# Reshaping a nanobody against a Pseudomonas immunoglobulin-like domain

The target is a bacterial spore germination immunoglobulin-like domain-containing protein from Pseudomonas.

Target sequence: MENDSSKPESDSIVLVPTPLIQNLKEGDKVAADFVIRGWASPYGAVVVVENSNAPYQQFGTAPVTSPTEWEFSLSKHSMGPGSYKISAYTHSGPQISHPTNPLSFEVI

Starting nanobody, numbered sequentially along the chain: EVQLVESGGGVVQPGGSLRLSCAASGFTSELYVMYWYRQAAGIERELIASIPFRGLTWYVKSVKGRFTISRDNSENTMYLQMNSLRAEDTGLYYCAKTELDSSSSSYDYETVDLYWGQGTLVTVSS

Folding the sequences together gives this model.
Amino acid sequence: MENDSSKPESDSIVLVPTPLIQNLKEGDKVAADFVIRGWASPYGAVVVVENSNAPYQQFGTAPVTSPTEWEFSLSKHSMGPGSYKISAYTHSGPQISHPTNPLSFEVI
Amino acid sequence: EVQLVESGGGVVQPGGSLRLSCAASGFTSELYVMYWYRQAAGIERELIASIPFRGLTWYVKSVKGRFTISRDNSENTMYLQMNSLRAEDTGLYYCAKTELDSSSSSYDYETVDLYWGQGTLVTVSS
């Protein structure tokens, strides 16, 4: 008699979409006042931009505002001249996305 | 094969504390999210806290401020520190895990596997 209400084997969970970085690509060189722009869902979620070279460090967060857009200002997050490798992912309450592939760029 | 083993459950008085552990093994990726769920008798299993490999921890409102999820980076072990326990916290506590992939972007919601432990019982009674 199985009275087990647990789920001892795999089940499934829904992830939110991975954000898109739209105006920055591998190897770009940008000014220190550059603003990363992108797409993410759902509205009201938070995109986390993190240091791929130090995976427990984040550079900061950006809210997903209207309609599915986010912006991340390098200067507001103290990302001065130097070489960077970033990943981004979305949080919406308990939900999370897959991260983007790491992306390298330079601030000049 | 992913295995999740919970421990630390027991009987405690109201206002007391317990620390649950979830030892994970068999995973092949550093990209994951771990979760704590609980299930009281006659109720559907409830997600109460999550901790991704990187990023933001999350708590359901009923436990926020009383429970703390954490991870030992060197041991693949997740913990749930439960303070100020109440009778309503009685239940079977499960850890769970899903793996993430930094592959190309998905512009849609995606269903991924969630793996469960066997549970550890917490009883809060006078």

Every structure and outcome here is a computational prediction, with nothing measured in the lab.

## The CDR3 stem and the CDR2 tip

Scoring T98W+D101Y suggests far poorer binding than the starting sequence, which remains the working design. Binder Thr98 rests against target Ile13, and binder Asp101 makes a backbone hydrogen bond to target His98. The variant has no reliable pose; tryptophan may be too bulky here, but either replacement could be responsible.

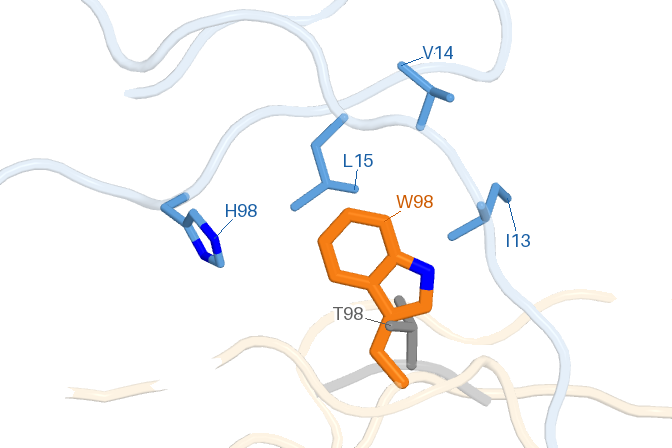
T98W laid onto the earlier pose near target Ile13 and Leu15, with the old side chain gray, the new one orange and target residues blue. Each close-up shows one of several predicted models, with close polar atoms joined by dashes; the description keeps to bonds found in a majority of the models.

The Y109D+V112T design is predicted to bind about as strongly as the working design and is not kept. Aspartate gives up binder Tyr109's packing against target Val14, Val16 and Pro17, perhaps offset by new polar contacts elsewhere. Threonine, shaped like valine, preserves the backbone pairing with target Ile13 and the contact with Leu15.

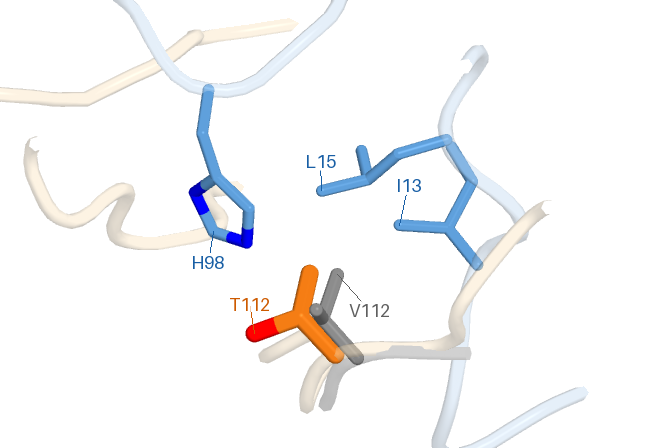
V112T beside target Ile13, Leu15 and His98.

R54L+S103N is judged equivalent in predicted binding and is also left behind. Leucine loses binder Arg54's salt bridge to target Glu50 but lies against Glu50, Tyr56 and Tyr89, so packing may substitute for charge. Binder residue 103 only grazes target Asn101 either way.

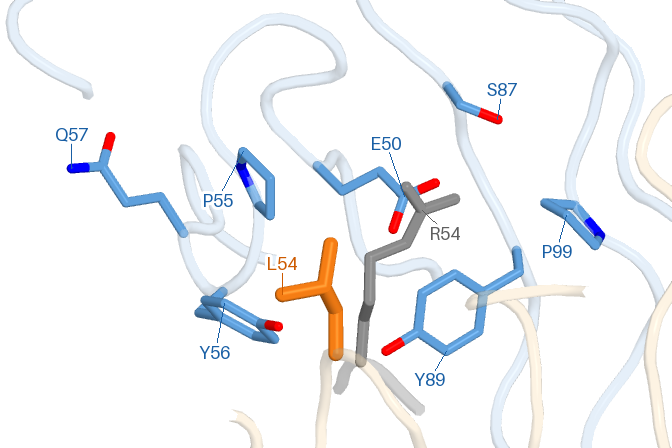
R54L among target Glu50, Pro55, Tyr56 and Tyr89.

With L100Y+D108N+Y109D, the modelled binder appears to hold the target far less tightly. Binder Leu100 normally nestles among target Leu15, His98 and Pro99, while binder Asp108 merely skims target Pro17. The variant cannot be placed with confidence, so its contacts offer no explanation.

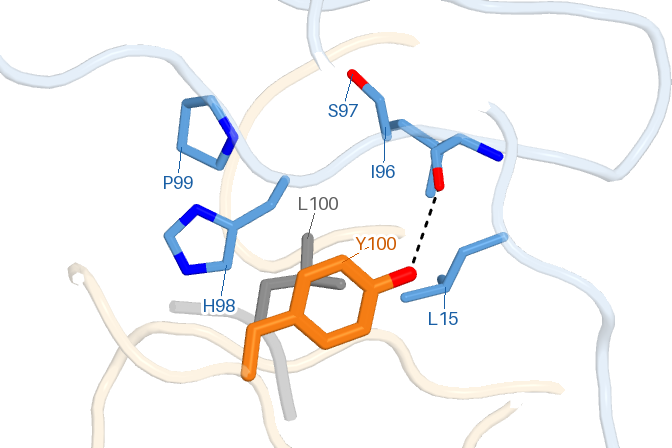
L100Y near target Leu15, His98 and Pro99.

L100Y+Y109D gives a much worse predicted binder, again without a dependable pose, so the failure does not need D108N. Since Y109D is tolerated alongside V112T, suspicion falls on binder Tyr100, whose ring may not fit the leucine's niche.

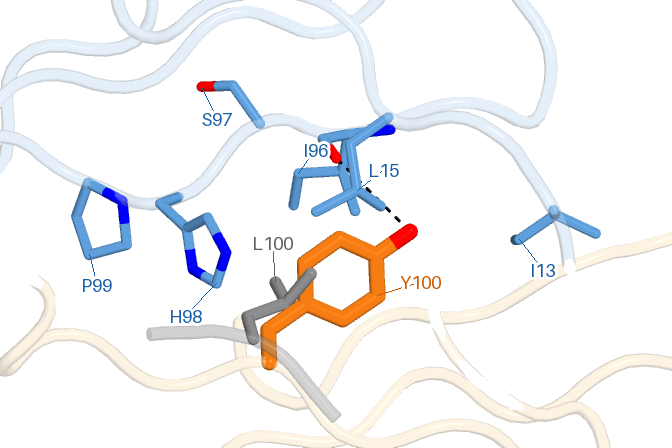
L100Y with target Ile13, Leu15, Ile96 and His98.

## CDR3 along the target's loops

Scoring S102Y+D113T suggests better binding, and this becomes the working design. Where binder Ser102 hardly reaches the target, tyrosine spreads over target Pro99, Asn101 and Pro102, and neighbouring binder Ser103 gains backbone hydrogen bonds to target Pro99 and Asn101. Binder residue 113 stays peripheral. Aromatic rings sit well on prolines, making the tyrosine the likelier contributor.

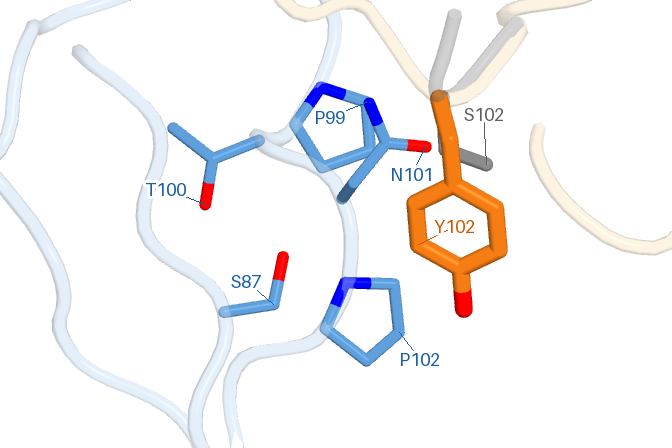
S102Y beside target Pro99, Asn101 and Pro102.

The S106F+Y109V design is predicted to bind less strongly than the working design. Phenylalanine builds real contact with target Leu20, Trp39 and Ala40, but valine is too short to cover target Val14, Val16 and Pro17, and binder Tyr107 leaves target Trp39. Given the earlier tolerance of Y109D, the lost tyrosine is not a sufficient explanation.

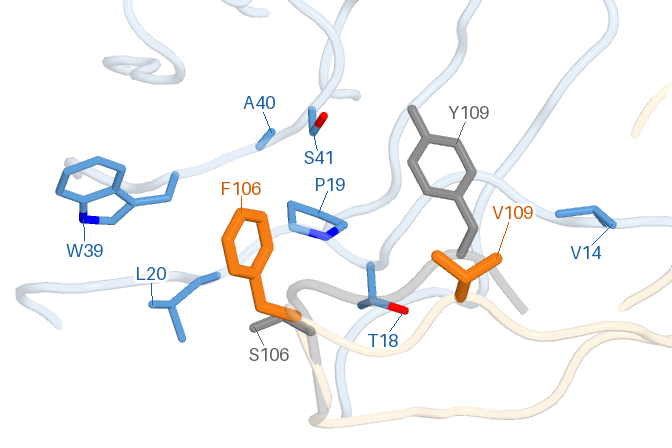
S106F+Y109V near target Val14, Leu20, Trp39 and Ala40.

R54W+S103V is judged better in predicted binding, and both replacements carry forward. Tryptophan trades the salt bridge for packing against target Glu50, Tyr89 and Pro99. Valine keeps serine's backbone bonds and its contacts with target Thr18 and His98; its branched side chain may steady an extended backbone. Binder Ser106 also gains a backbone bond to target Thr18.

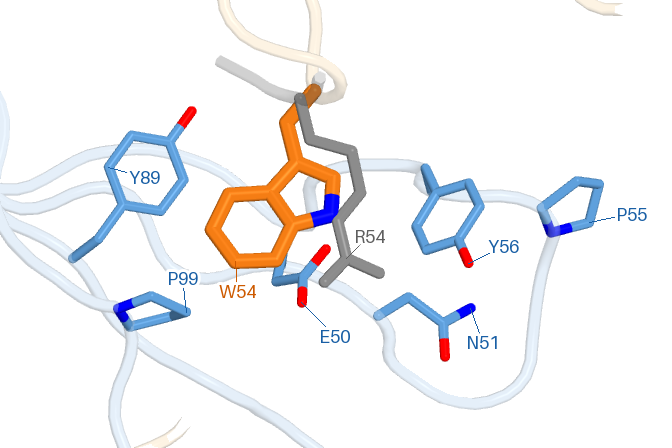
R54W among target Glu50, Tyr89 and Pro99.

With V103A+E110Y, the binder is expected to hold less tightly. Alanine no longer reaches target Thr18. Tyrosine retains binder Glu110's backbone pairing with target Leu15 but exchanges its hydrogen bond to target His98 for packing. Either loss could matter.

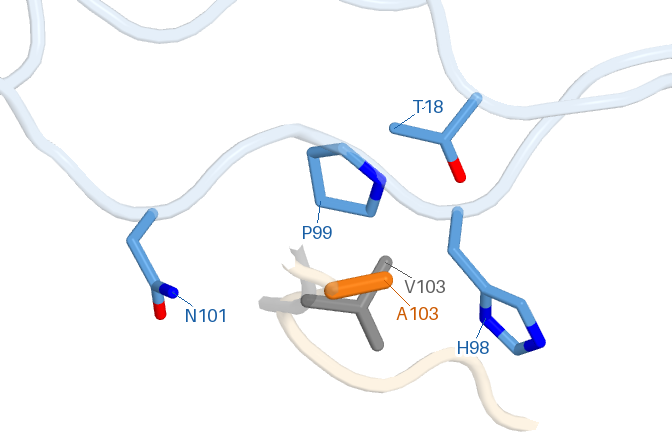
V103A near target Thr18, His98, Pro99 and Asn101.

Y102S+V103N makes a worse predicted binder. Serine forms a backbone bond to target Asn101 but gives up the ring's packing, while asparagine loses valine's packing and both its backbone bonds. Asparagine is harmless earlier, before this stretch engages, which suggests that binder positions 102 and 103 work together.

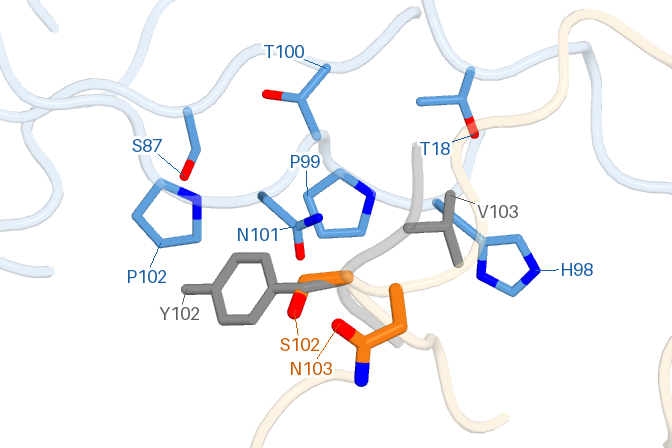
Y102S+V103N beside target Thr18 and the loop from His98 to Pro102.

## CDR2 and the surface around target Glu50 and Pro99

Scoring F53L+L100Q suggests far poorer binding. Binder Phe53 had leaned on target Tyr56, and binder Leu100 on target Leu15, His98 and Pro99; now no trustworthy pose emerges. Glutamine is polar where the earlier tyrosine is bulky, consistent with a niche suited to leucine, although F53L may share the blame.

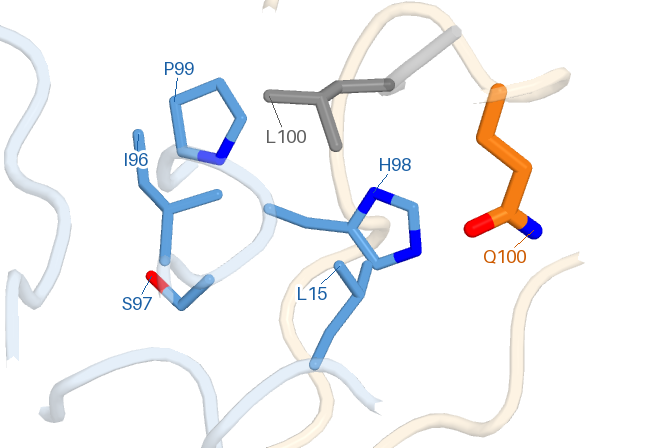
L100Q laid onto the earlier pose near target Leu15, His98 and Pro99.

The W54R+V112T design is predicted to bind about as strongly as the working design, which stays unchanged. Arginine recovers the salt bridge to target Glu50, and threonine again mimics valine. Tryptophan thus looks dispensable, pointing to S103V as the likelier source of their joint gain.

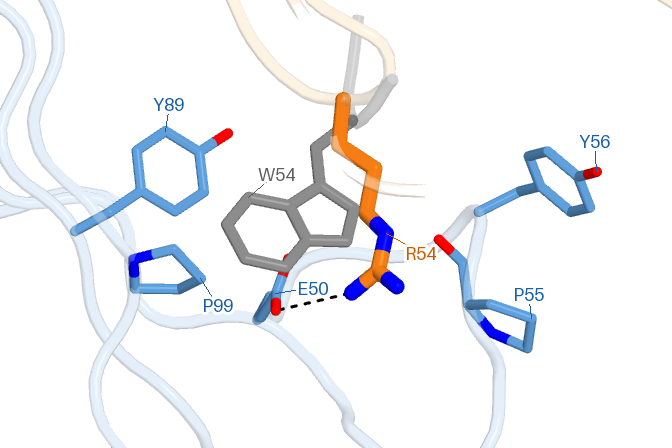
W54R among target Glu50, Pro55, Tyr89 and Pro99.

P52A+W54R+T113D is judged better in predicted binding and becomes the working design. Alanine eases away from target Ile96, and binder Phe53 shifts from target Tyr56 onto Tyr89, Ile96 and Pro99. Arginine pairs with target Glu50 and hydrogen-bonds to the Pro55 backbone, while binder Asp113 makes no lasting contact. Removing the proline plausibly lets the phenylalanine reach this hydrophobic patch, though P52A is not tested alone.

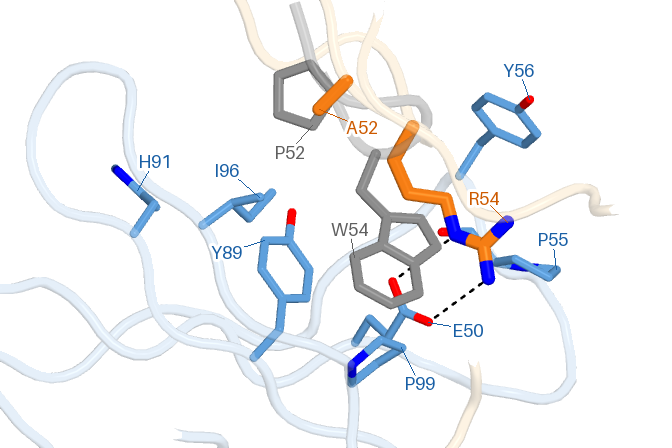
P52A+W54R near target Glu50, Pro55, Tyr89 and Ile96.

With R54I+Y109M, the modelled binder appears to hold less tightly. Isoleucine turns to target Val48 and Gln58, abandoning arginine's polar bonds, and binder Phe53 slips off target Ile96. Methionine keeps target Val14 and Pro17 but misses Val16. Other uncharged residues are tolerated at binder position 54 in earlier designs, so shape may matter more than charge.

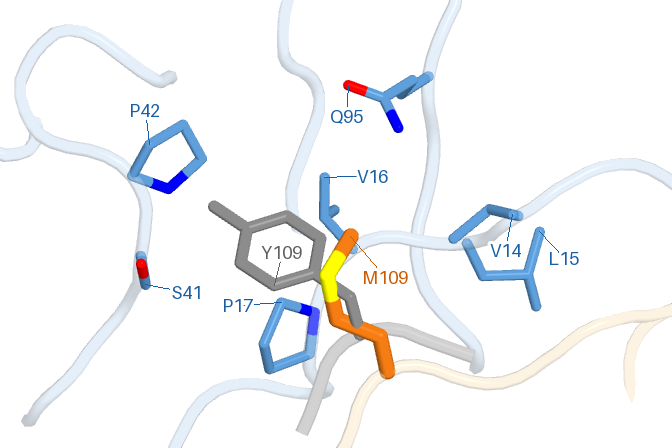
Y109M beside target Val14, Val16 and Pro17.

## The CDR3 strand and the neighbouring loops

V103A+V112T brings essentially no change in predicted binding and is not kept. The backbone hydrogen bonds at both positions survive, although packing against target Thr18 and Ile13 is trimmed. Alanine's tolerance here makes E110Y the likelier cause of the drop with V103A+E110Y.

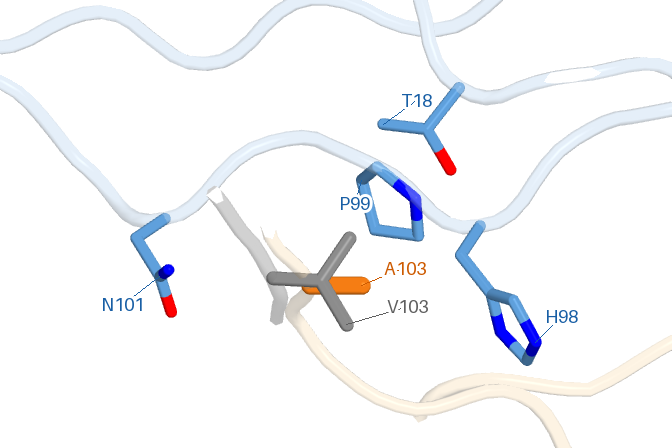
V103A with target Thr18, His98, Pro99 and Asn101.

Scoring F53L+S105R+L114F suggests far poorer binding. Leucine touches the same target residues as binder Phe53, and binder Phe114 adds contacts with target Asp11 and Ser12. However, arginine loses binder Ser105's fit against target Leu20, which binder Tyr107 also leaves. These shifts do not readily explain so large a drop.

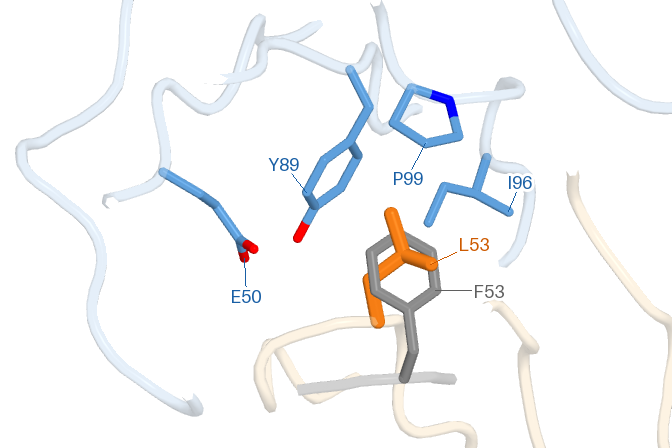
F53L among target Tyr89, Ile96 and Pro99.

The R54F+W58L+L114Y design is predicted to bind much less strongly than the working design. It removes the salt bridge to target Glu50, shrinks the side chain covering target Gly93 and Pro94, and enlarges the one against target Ile13. With no credible pose, these effects cannot be separated.

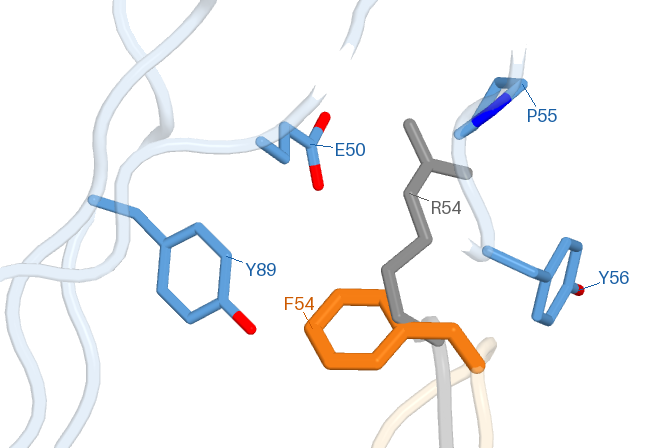
R54F laid onto the earlier pose near target Glu50, Pro55 and Tyr56.

R54K+Y102L is judged far worse in predicted binding. Lysine touches target Glu50 without a salt bridge and loses Pro55 and Tyr56. Leucine still meets target Pro99, Asn101 and Pro102, perhaps less snugly than a flat ring. The contacts account only partly for the size of the loss.

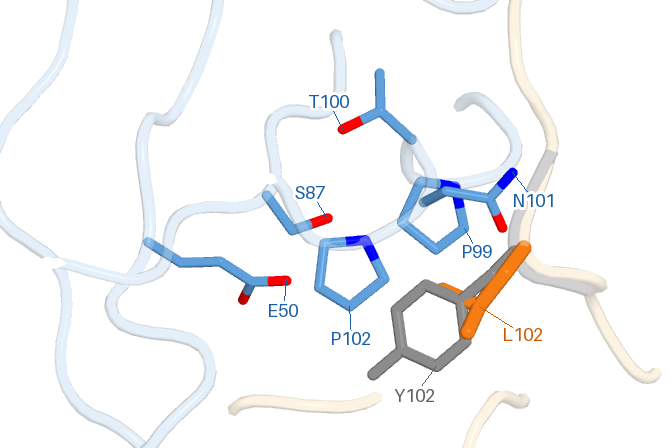
Y102L beside target Pro99, Asn101 and Pro102.

## The whole interface

The best design is the one reached with P52A+W54R+T113D. Two of those replacements restore original residues, so it differs from the start by P52A+S102Y+S103V. It is predicted to bind far better than the start, with a confidently modelled interface.

Final sequence: EVQLVESGGGVVQPGGSLRLSCAASGFTSELYVMYWYRQAAGIERELIASIAFRGLTWYVKSVKGRFTISRDNSENTMYLQMNSLRAEDTGLYYCAKTELDYVSSSYDYETVDLYWGQGTLVTVSS

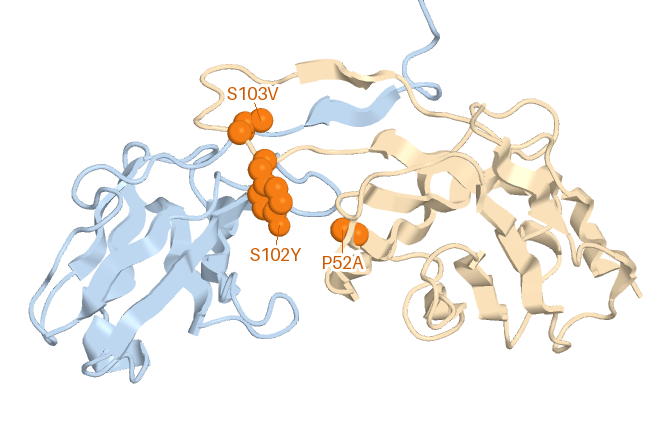
The final complex, with the target pale blue, the binder pale orange and the side chains that differ from the start as orange spheres.

The predictions favor a binder whose CDR3 pairs its backbone with the target in two places: binder residues 110 and 112 with target Leu15 and Ile13, and binder residue 103 with target Pro99 and Asn101. On the binder, they favor leucine at 100, tyrosine at 102 against the target's prolines, valine or alanine at 103, probably glutamate at 110, and valine or threonine at 112. In CDR2, they favor a small Ala52 beside Phe53, which covers target Tyr89, Ile96 and Pro99. Binder Arg54 suits target Glu50, though leucine and tryptophan serve in earlier backgrounds.

The clearest thing to avoid is a bulky or polar replacement for binder Leu100. Aromatics at binder positions 98, 101, 106, 110 or 114, arginine at 105, and leucine in place of the rings at 53, 58 or 102 also accompany weaker predicted binding, though always alongside other replacements.